# Nanobody design against the oxalurate catabolism protein HpxZ

Target, HpxZ from Pseudomonadota: MTGQDINIPSVVAEVRAAFEAYEAALLANRLAALDRAFWDAEATVRYGVAENLYGADTIARYRRQCEPVPASRRLLNTVITTYGADAATVSTQFRNGDSQQLGRQMQTWIRFEDGWKVVAAHVSVDLATLE

Starting nanobody: DVQLVESGGGLVQPGGSLRLSCAASGFTFSDALLGWFRQAPGKEREFIGAISPGENQKFYAISEKGRFTISRDNSKNTLYLQMNSLRPEDTAVYYCAKLKIGVFDFGKAPEYWGQGTLVTVSS

A model of the two together, with the target as the first chain:
Amino acid sequence: MTGQDINIPSVVAEVRAAFEAYEAALLANRLAALDRAFWDAEATVRYGVAENLYGADTIARYRRQCEPVPASRRLLNTVITTYGADAATVSTQFRNGDSQQLGRQMQTWIRFEDGWKVVAAHVSVDLATLE
Amino acid sequence: DVQLVESGGGLVQPGGSLRLSCAASGFTFSDALLGWFRQAPGKEREFIGAISPGENQKFYAISEKGRFTISRDNSKNTLYLQMNSLRPEDTAVYYCAKLKIGVFDFGKAPEYWGQGTLVTVSS
Repeated sequence: MTGQDINIPSVVAEVRAAFEAYEAALLANRLAALDRAFWDAEATVRYGVAENLYGADTIARYRRQCEPVPASRRLLNTVITTYGADAATVSTQFRNGDSQQLGRQMQTWIRFEDGWKVVAAHVSVDLATLE
Repeated sequence: DVQLVESGGGLVQPGGSLRLSCAASGFTFSDALLGWFRQAPGKEREFIGAISPGENQKFYAISEKGRFTISRDNSKNTLYLQMNSLRPEDTAVYYCAKLKIGVFDFGKAPEYWGQGTLVTVSS
């Protein structure tokens, strides 16, 4: 893969728009929009802080059980990298208000005919020193 | 109606062991994130540890240094806390709790509490 195919500006802009729409849906707790952001497949994976979710149906059930993210959620140090026209990673840190707890999420995005979808996601927080 | 009922508390000598139980009803136990807390006299309620629904992933407050073990038996709808090498400073009322899903600060995650069981560690 050549540097010409990495971070093509128009592809980065598309992924950023998709990621920002996902984050807006997360803050507004728009469950149907969150479902549509994820690849509708058995192979879709989301590893969370306290759960391991295999398949889009499982992820959708989790969303209905899950507390909404707090309105104070803020993103930090977001990195988008695109590989060709159809694949990307988005990595970001997040904080909730004044919490000292730092969250991290990483997502793999793939372009399908109906738009960009998350095919794999990981969320972690620093729990090594729960105080 | 969600109910959480702790049992197994009592008087124990320093260095001893005790196993607490929490009988749960009113929700799908196997889907629940569950935790143990304690409150010593004159102190705030503090987090001890939590256990995830699917993988039995366990999270402990750093202060426990491996003396306490959380477990669950989904067939009996029961959460357990095994406490070893007990010290007088472990004297507290111990509570089980059902935790909100998706809340990462476990100290702020409880949505339902048990009534508590007293553990007294004294010679």

The target site includes a loop at V49, A50 and E51, a helix and adjoining loop from R61 to E67, hydrophobic strand residues F94, V123 and V125, and the tail from L127 to E131. At the start, binder L33 (CDR1) and F59 (CDR2) rest on target A50. In CDR3, K100 and V103 meet target E67, I101 lies against the helix end, and F104 covers target V49 and the hydrophobic strand residues. Binder F106 and framework F47 contact target L130.

Numbering is sequential along each chain and follows no antibody scheme. All structures and binding outcomes here are computed predictions, not measurements. Each trial alters the incumbent, the best design so far.

1. Bearing S to N at position 52, G to A at 54, N to G at 56 and Q to M at 57, the binder is predicted to bind less strongly. In the starting CDR2, S52 grazes target A50 and Q57 grazes target V49, while G54 and N56 make no lasting contact. The variant cannot be placed reliably, so contacts do not reveal which swap hurts.

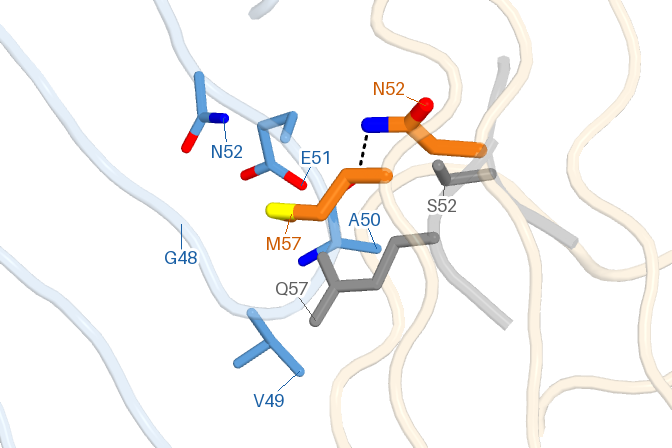
Q to M at 57 and S to N at 52 beside target G48 to N52, with old side chains gray, new ones orange and target residues blue. Throughout, dashed lines are the polar contacts of just the one model drawn; a bond that most other predictions lack is treated as absent in the text.

2. Against the incumbent, S to F at position 52 with F to D at 106 likely loses on predicted binding, by a wide margin. No dependable pose emerges. Binder F106 normally lies against target L130, where a charged aspartate would be a poor partner, and a ring at binder 52 may crowd target A50. Either could account for the loss.

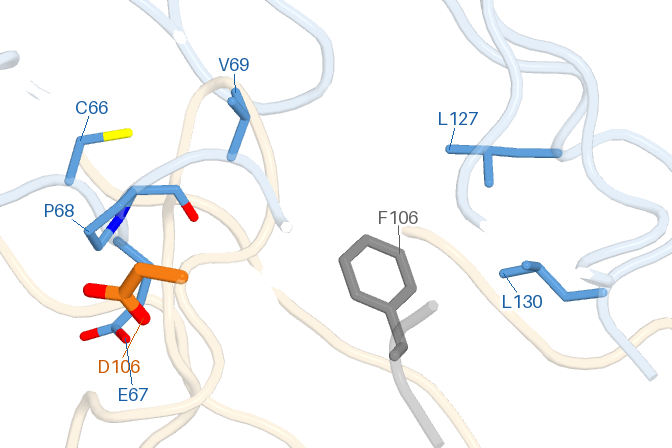
F to D at 106, overlaid on the incumbent's pose, with target C66 to V69, L127 and L130.

3. D to E at position 31 with Q to M at 57 vs. the incumbent: predicted binding favors the variant. Binder D31 only brushes target Q65, whereas the longer E31 hydrogen-bonds to it. Binder M57 settles against target A50 and E51, replacing glutamine's faint touch on V49. Extra reach and a flexible nonpolar chain plausibly both help, though neither is tested alone. Both swaps carry forward.

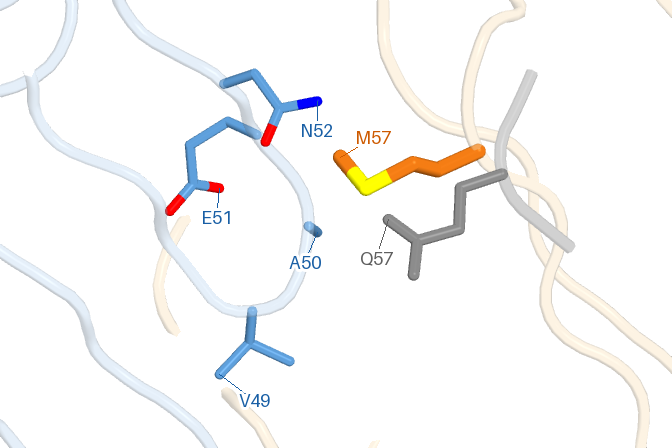
Q to M at 57 beside target V49, A50, E51 and N52.

4. With E to G at position 55, K to T at 58, I to L at 101 and F to Y at 104, the binder is expected to bind more strongly. Positions 55 and 58 have no stable target contact before or after. Binder L101, like isoleucine, sits against target Y62, Q65 and C66 and pairs backbones with E67. Binder Y104 keeps the ring contacts with target V49, F94 and V125 and shows a backbone hydrogen bond to target Q101. F104 makes that bond in the starting design too, so it is a doubtful explanation. All four swaps are kept.

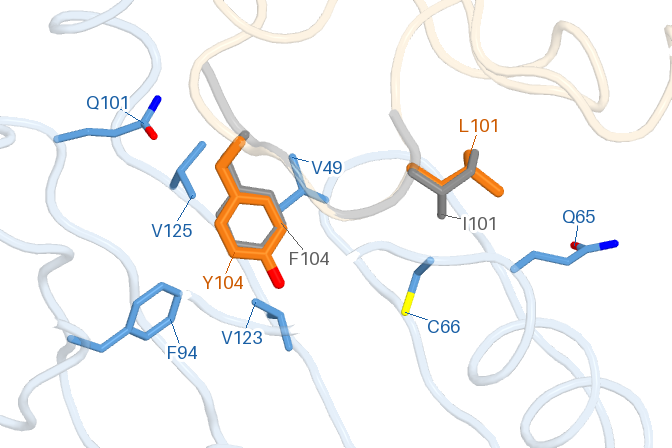
F to Y at 104 and I to L at 101 among target V49, Q65, C66, F94, Q101, V123 and V125.

5. Set against the incumbent, E to D at position 31, S to V at 52, K to R at 100 and L to Y at 101 likely lose heavily on modelled binding. In the incumbent, E31 now forms a salt bridge with target R61 besides its bond to Q65, and binder K100 leans on target E67. The variant's placement is uncertain. Aspartate may fall short of R61, and tyrosine may be too large for leucine's place by target Y62, but the swaps cannot be separated.

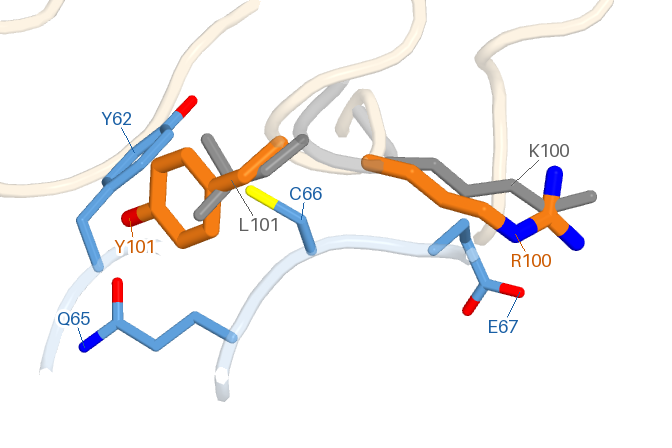
L to Y at 101 and K to R at 100 beside target Y62, Q65, C66 and E67.

6. L to G at position 101 with G to L at 102 vs. the incumbent: a large predicted binding advantage to the incumbent. The variant finds no convincing pose. Glycine at 101 removes the side chain that covers target Y62, Q65 and C66. Binder G102 only skims Y62 and C66, and leucine there may lack room or restrict the bend of CDR3.

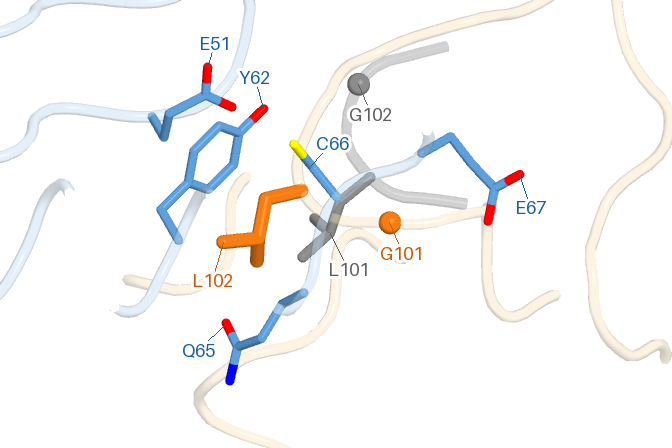
L to G at 101 and G to L at 102, overlaid on the incumbent's pose, with target E51, Y62 and Q65 to E67.

7. Carrying E to Y at position 31 and G to N at 102, the binder is predicted to bind far less strongly. Its position on the target is unresolved. Tyrosine lacks the charge that pairs binder E31 with target R61, and asparagine adds bulk where glycine approaches target Y62 and C66. This fits a need for glycine at 102 without proving it.

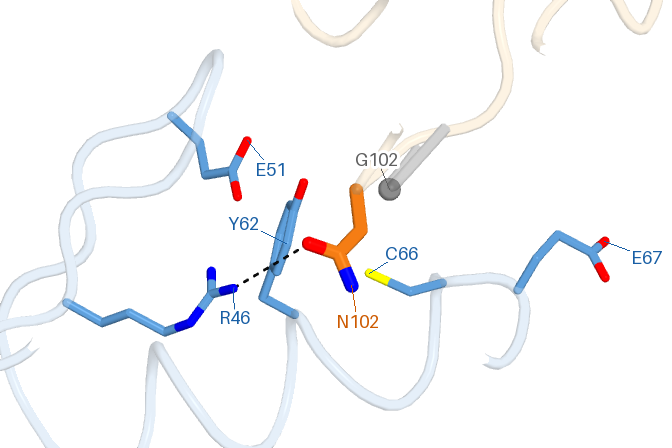
G to N at 102 among target R46, E51, Y62, C66 and E67.

8. Against the incumbent, S to M at position 52 with F to Y at 59 likely loses badly on computed binding. Locally, contacts grow. Binder M52 lies on target A50 and E51, while binder Y59 hydrogen-bonds to the backbone of target V49 and exchanges contact with A50 for L127. Binder Y104 also reaches target V123. However, binder M57 leaves A50 and E51, and binder E31 loses its salt bridge to target R61. The larger residue at 52 may be displacing M57 from a more useful contact.

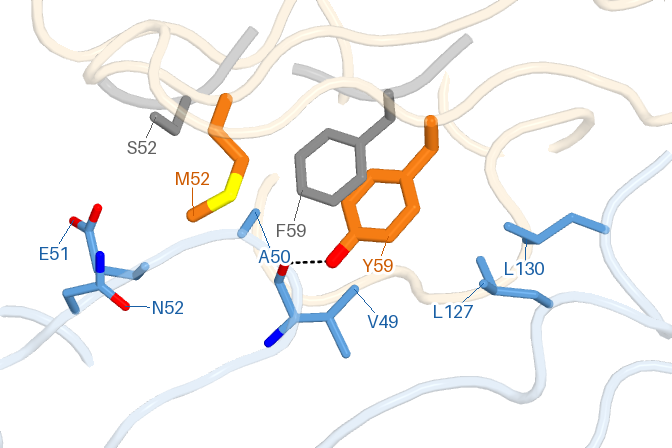
F to Y at 59 and S to M at 52 with target V49 to N52, L127 and L130.

9. F to W at position 59 with V to N at 103 vs. the incumbent: predicted binding strongly favors the incumbent. There, binder F59 rests on target V49 and A50, and binder V103 on target E67. The variant has no trustworthy pose to compare. Tryptophan may overfill the space by the loop, or polar asparagine may fit E67 less well than compact valine.

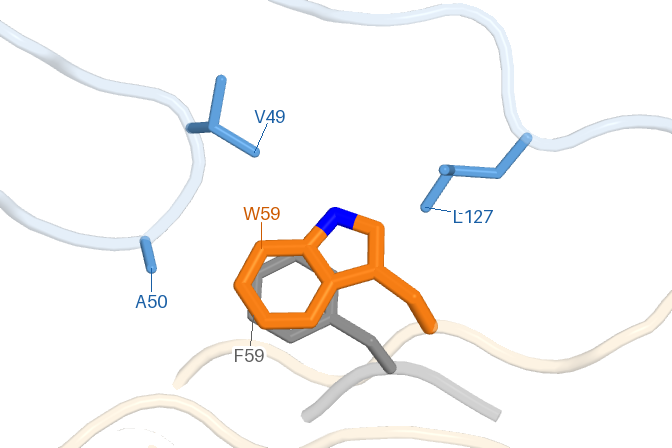
F to W at 59 beside target V49, A50 and L127.

10. Bearing E to D at position 31 and M to Q at 57, the binder is modelled to bind less strongly. Binder D31 still hydrogen-bonds to target Q65 but lacks the salt bridge to R61. Binder Q57 bonds to the backbone of target V49 and contacts A50, but gives up E51. This reverses trial 3 and supports the E31 and M57 pair in a second background.

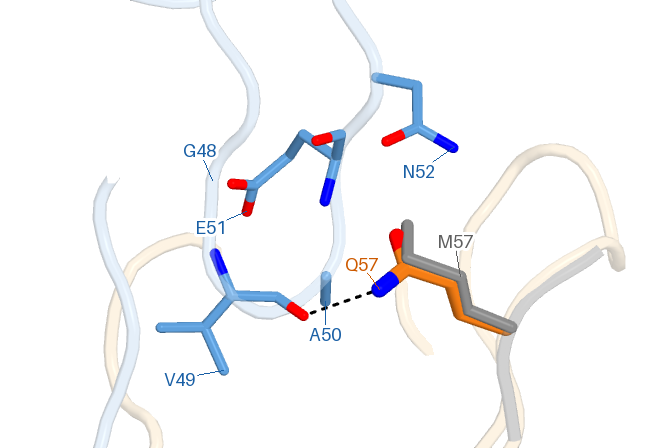
M to Q at 57 beside target G48 to N52.

11. Compared with the incumbent, E to L at position 31 with N to V at 56 likely loses a great deal of predicted binding strength. Binder L31 merely brushes target Q65, and its hydrocarbon side chain can neither hydrogen-bond there nor pair with target R61. Binder V56 loses only a glancing contact with target N52, so position 31 seems the likelier cause.

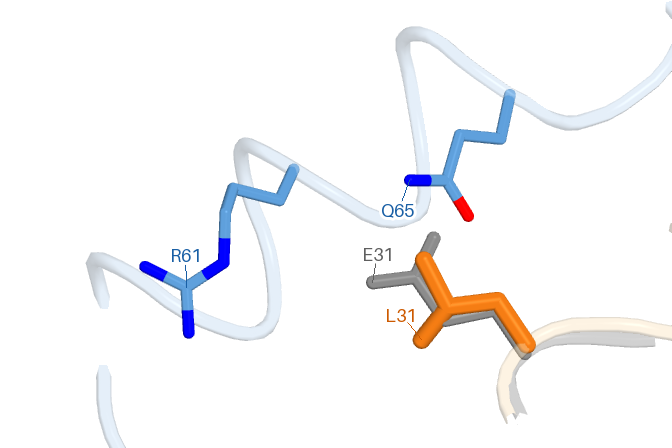
E to L at 31 beside target R61 and Q65.

12. L to S at position 33 with Y to L at 104 vs. the incumbent: a wide advantage to the incumbent in computed binding. The variant cannot be positioned with confidence. Binder L33 only grazes target A50 in this incumbent, whereas Y104 spans target V49, F94 and V125. Leucine probably cannot cover that patch as a broad ring does, although serine at 33 may also cost something.

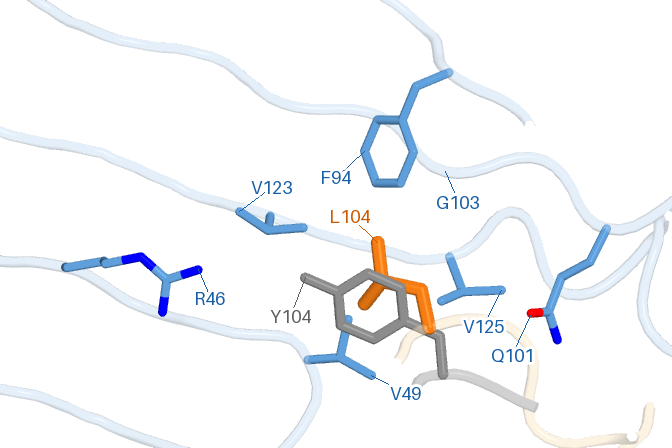
Y to L at 104 among target R46, V49, F94, Q101, G103, V123 and V125.

13. With P to A at position 53 and G to S at 107, the binder is predicted to bind more strongly. Binder P53 has a marginal contact with target A50, while A53 and both residues at 107 make no consistent contact. The contacts therefore do not explain the gain. Replacing proline and glycine changes backbone freedom, which might help the loops settle. Both swaps carry forward.

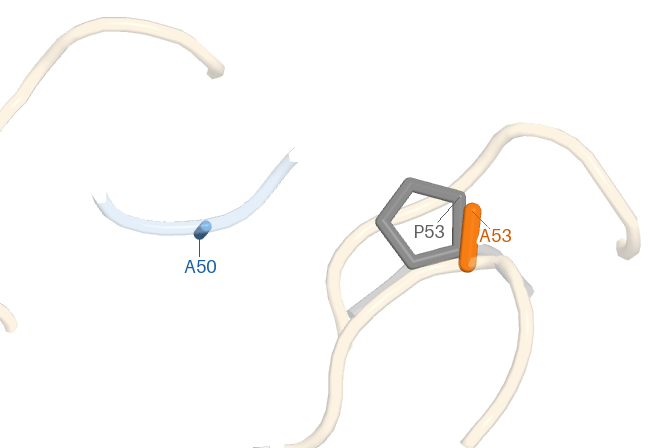
P to A at 53 near target A50.

14. Against the incumbent, L to I at position 33 with S to I at 52 likely falls far behind on predicted binding. Both isoleucines contact target A50, as binder L33 already does. Elsewhere, binder I62 gains target A128 and binder F106 gains target L127. Yet binder M57 comes off A50 and E51, and binder E31 loses its bond to target Q65. As in trial 8, bulk at 52 appears to disturb other contacts.

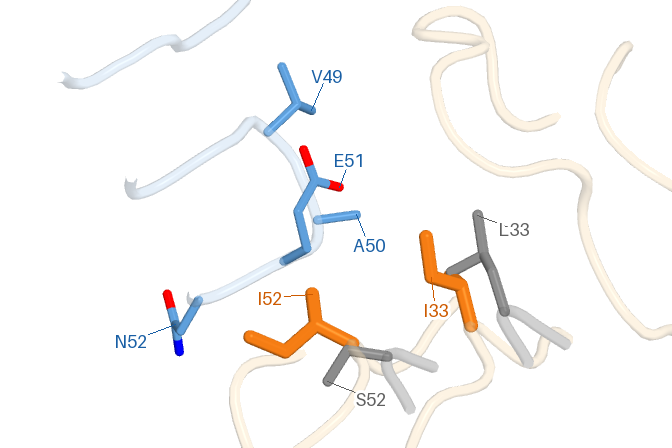
L to I at 33 and S to I at 52 beside target V49 to N52.

15. M to R at position 57, L to I at 101, Y to F at 104 and S to G at 107 vs. the incumbent: expected binding heavily favors the incumbent. Binder R57 hydrogen-bonds to the backbone of target V49 but forfeits methionine's packing against A50 and E51. Contacts at the other swapped positions are unchanged. Binder F59 gains target V49 and the backbone of binder D105 bonds to target Q101, while binder E31 loses its bond to target Q65. Arginine is the most visible suspect, but the other swaps undo parts of earlier gains.

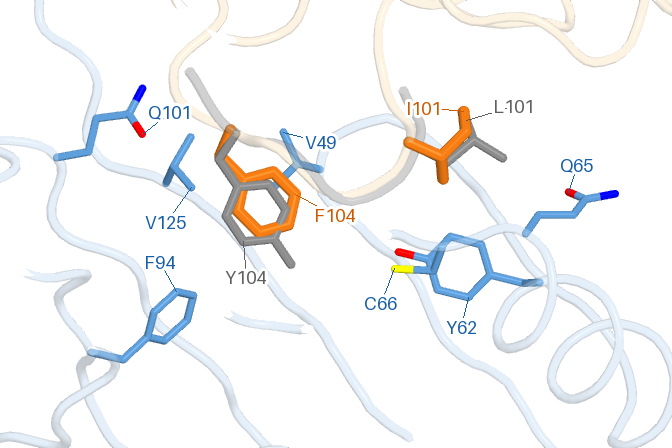
Y to F at 104 and L to I at 101 among target V49, Y62, Q65, C66, F94, Q101 and V125.

The best design comes from trial 13 and also carries the swaps of trials 3 and 4. It is predicted to bind far better than the start, with a confidently modelled interface.

Final nanobody: DVQLVESGGGLVQPGGSLRLSCAASGFTFSEALLGWFRQAPGKEREFIGAISAGGNMTFYAISEKGRFTISRDNSKNTLYLQMNSLRPEDTAVYYCAKLKLGVYDFSKAPEYWGQGTLVTVSS

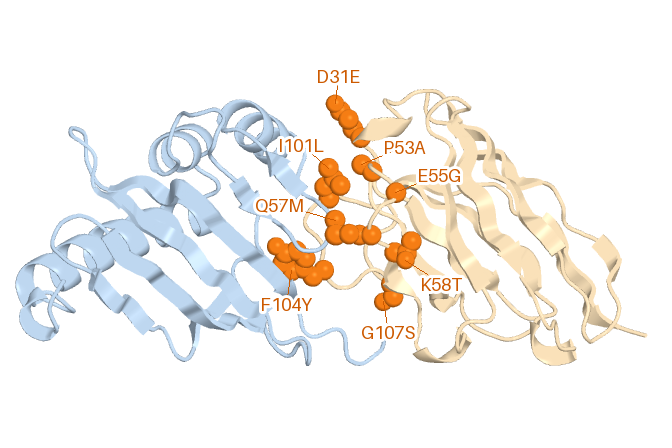
The whole final complex, with the target pale blue, the binder pale orange and side chains that differ from the start as orange spheres.

The predictions favor a CDR3 with an aromatic ring at 104 over target V49, F94 and V125, and a branched aliphatic residue at 101 against target Y62, Q65 and C66, its backbone paired with E67. The best design uses tyrosine and leucine, with binder K100 and V103 also meeting E67. Outside CDR3, they favor glutamate at 31, which reaches target Q65 and in some models R61, together with methionine at 57 along target A50 and E51. Hydrophobic binder residues complete the interface: L33 and F59 on target A50, and F47, I62 and F106 on target L130. The backbones of binder Y60 and I62 also pair with target E131 and T129.

The predictions argue against enlarging binder S52 or G102, removing the ring at 104 or 106, or dropping the acid at 31. Added contacts at the target's V49 to E51 loop appear not to pay when methionine's packing there is lost. Every trial combines swaps, so these preferences at single positions remain inferences.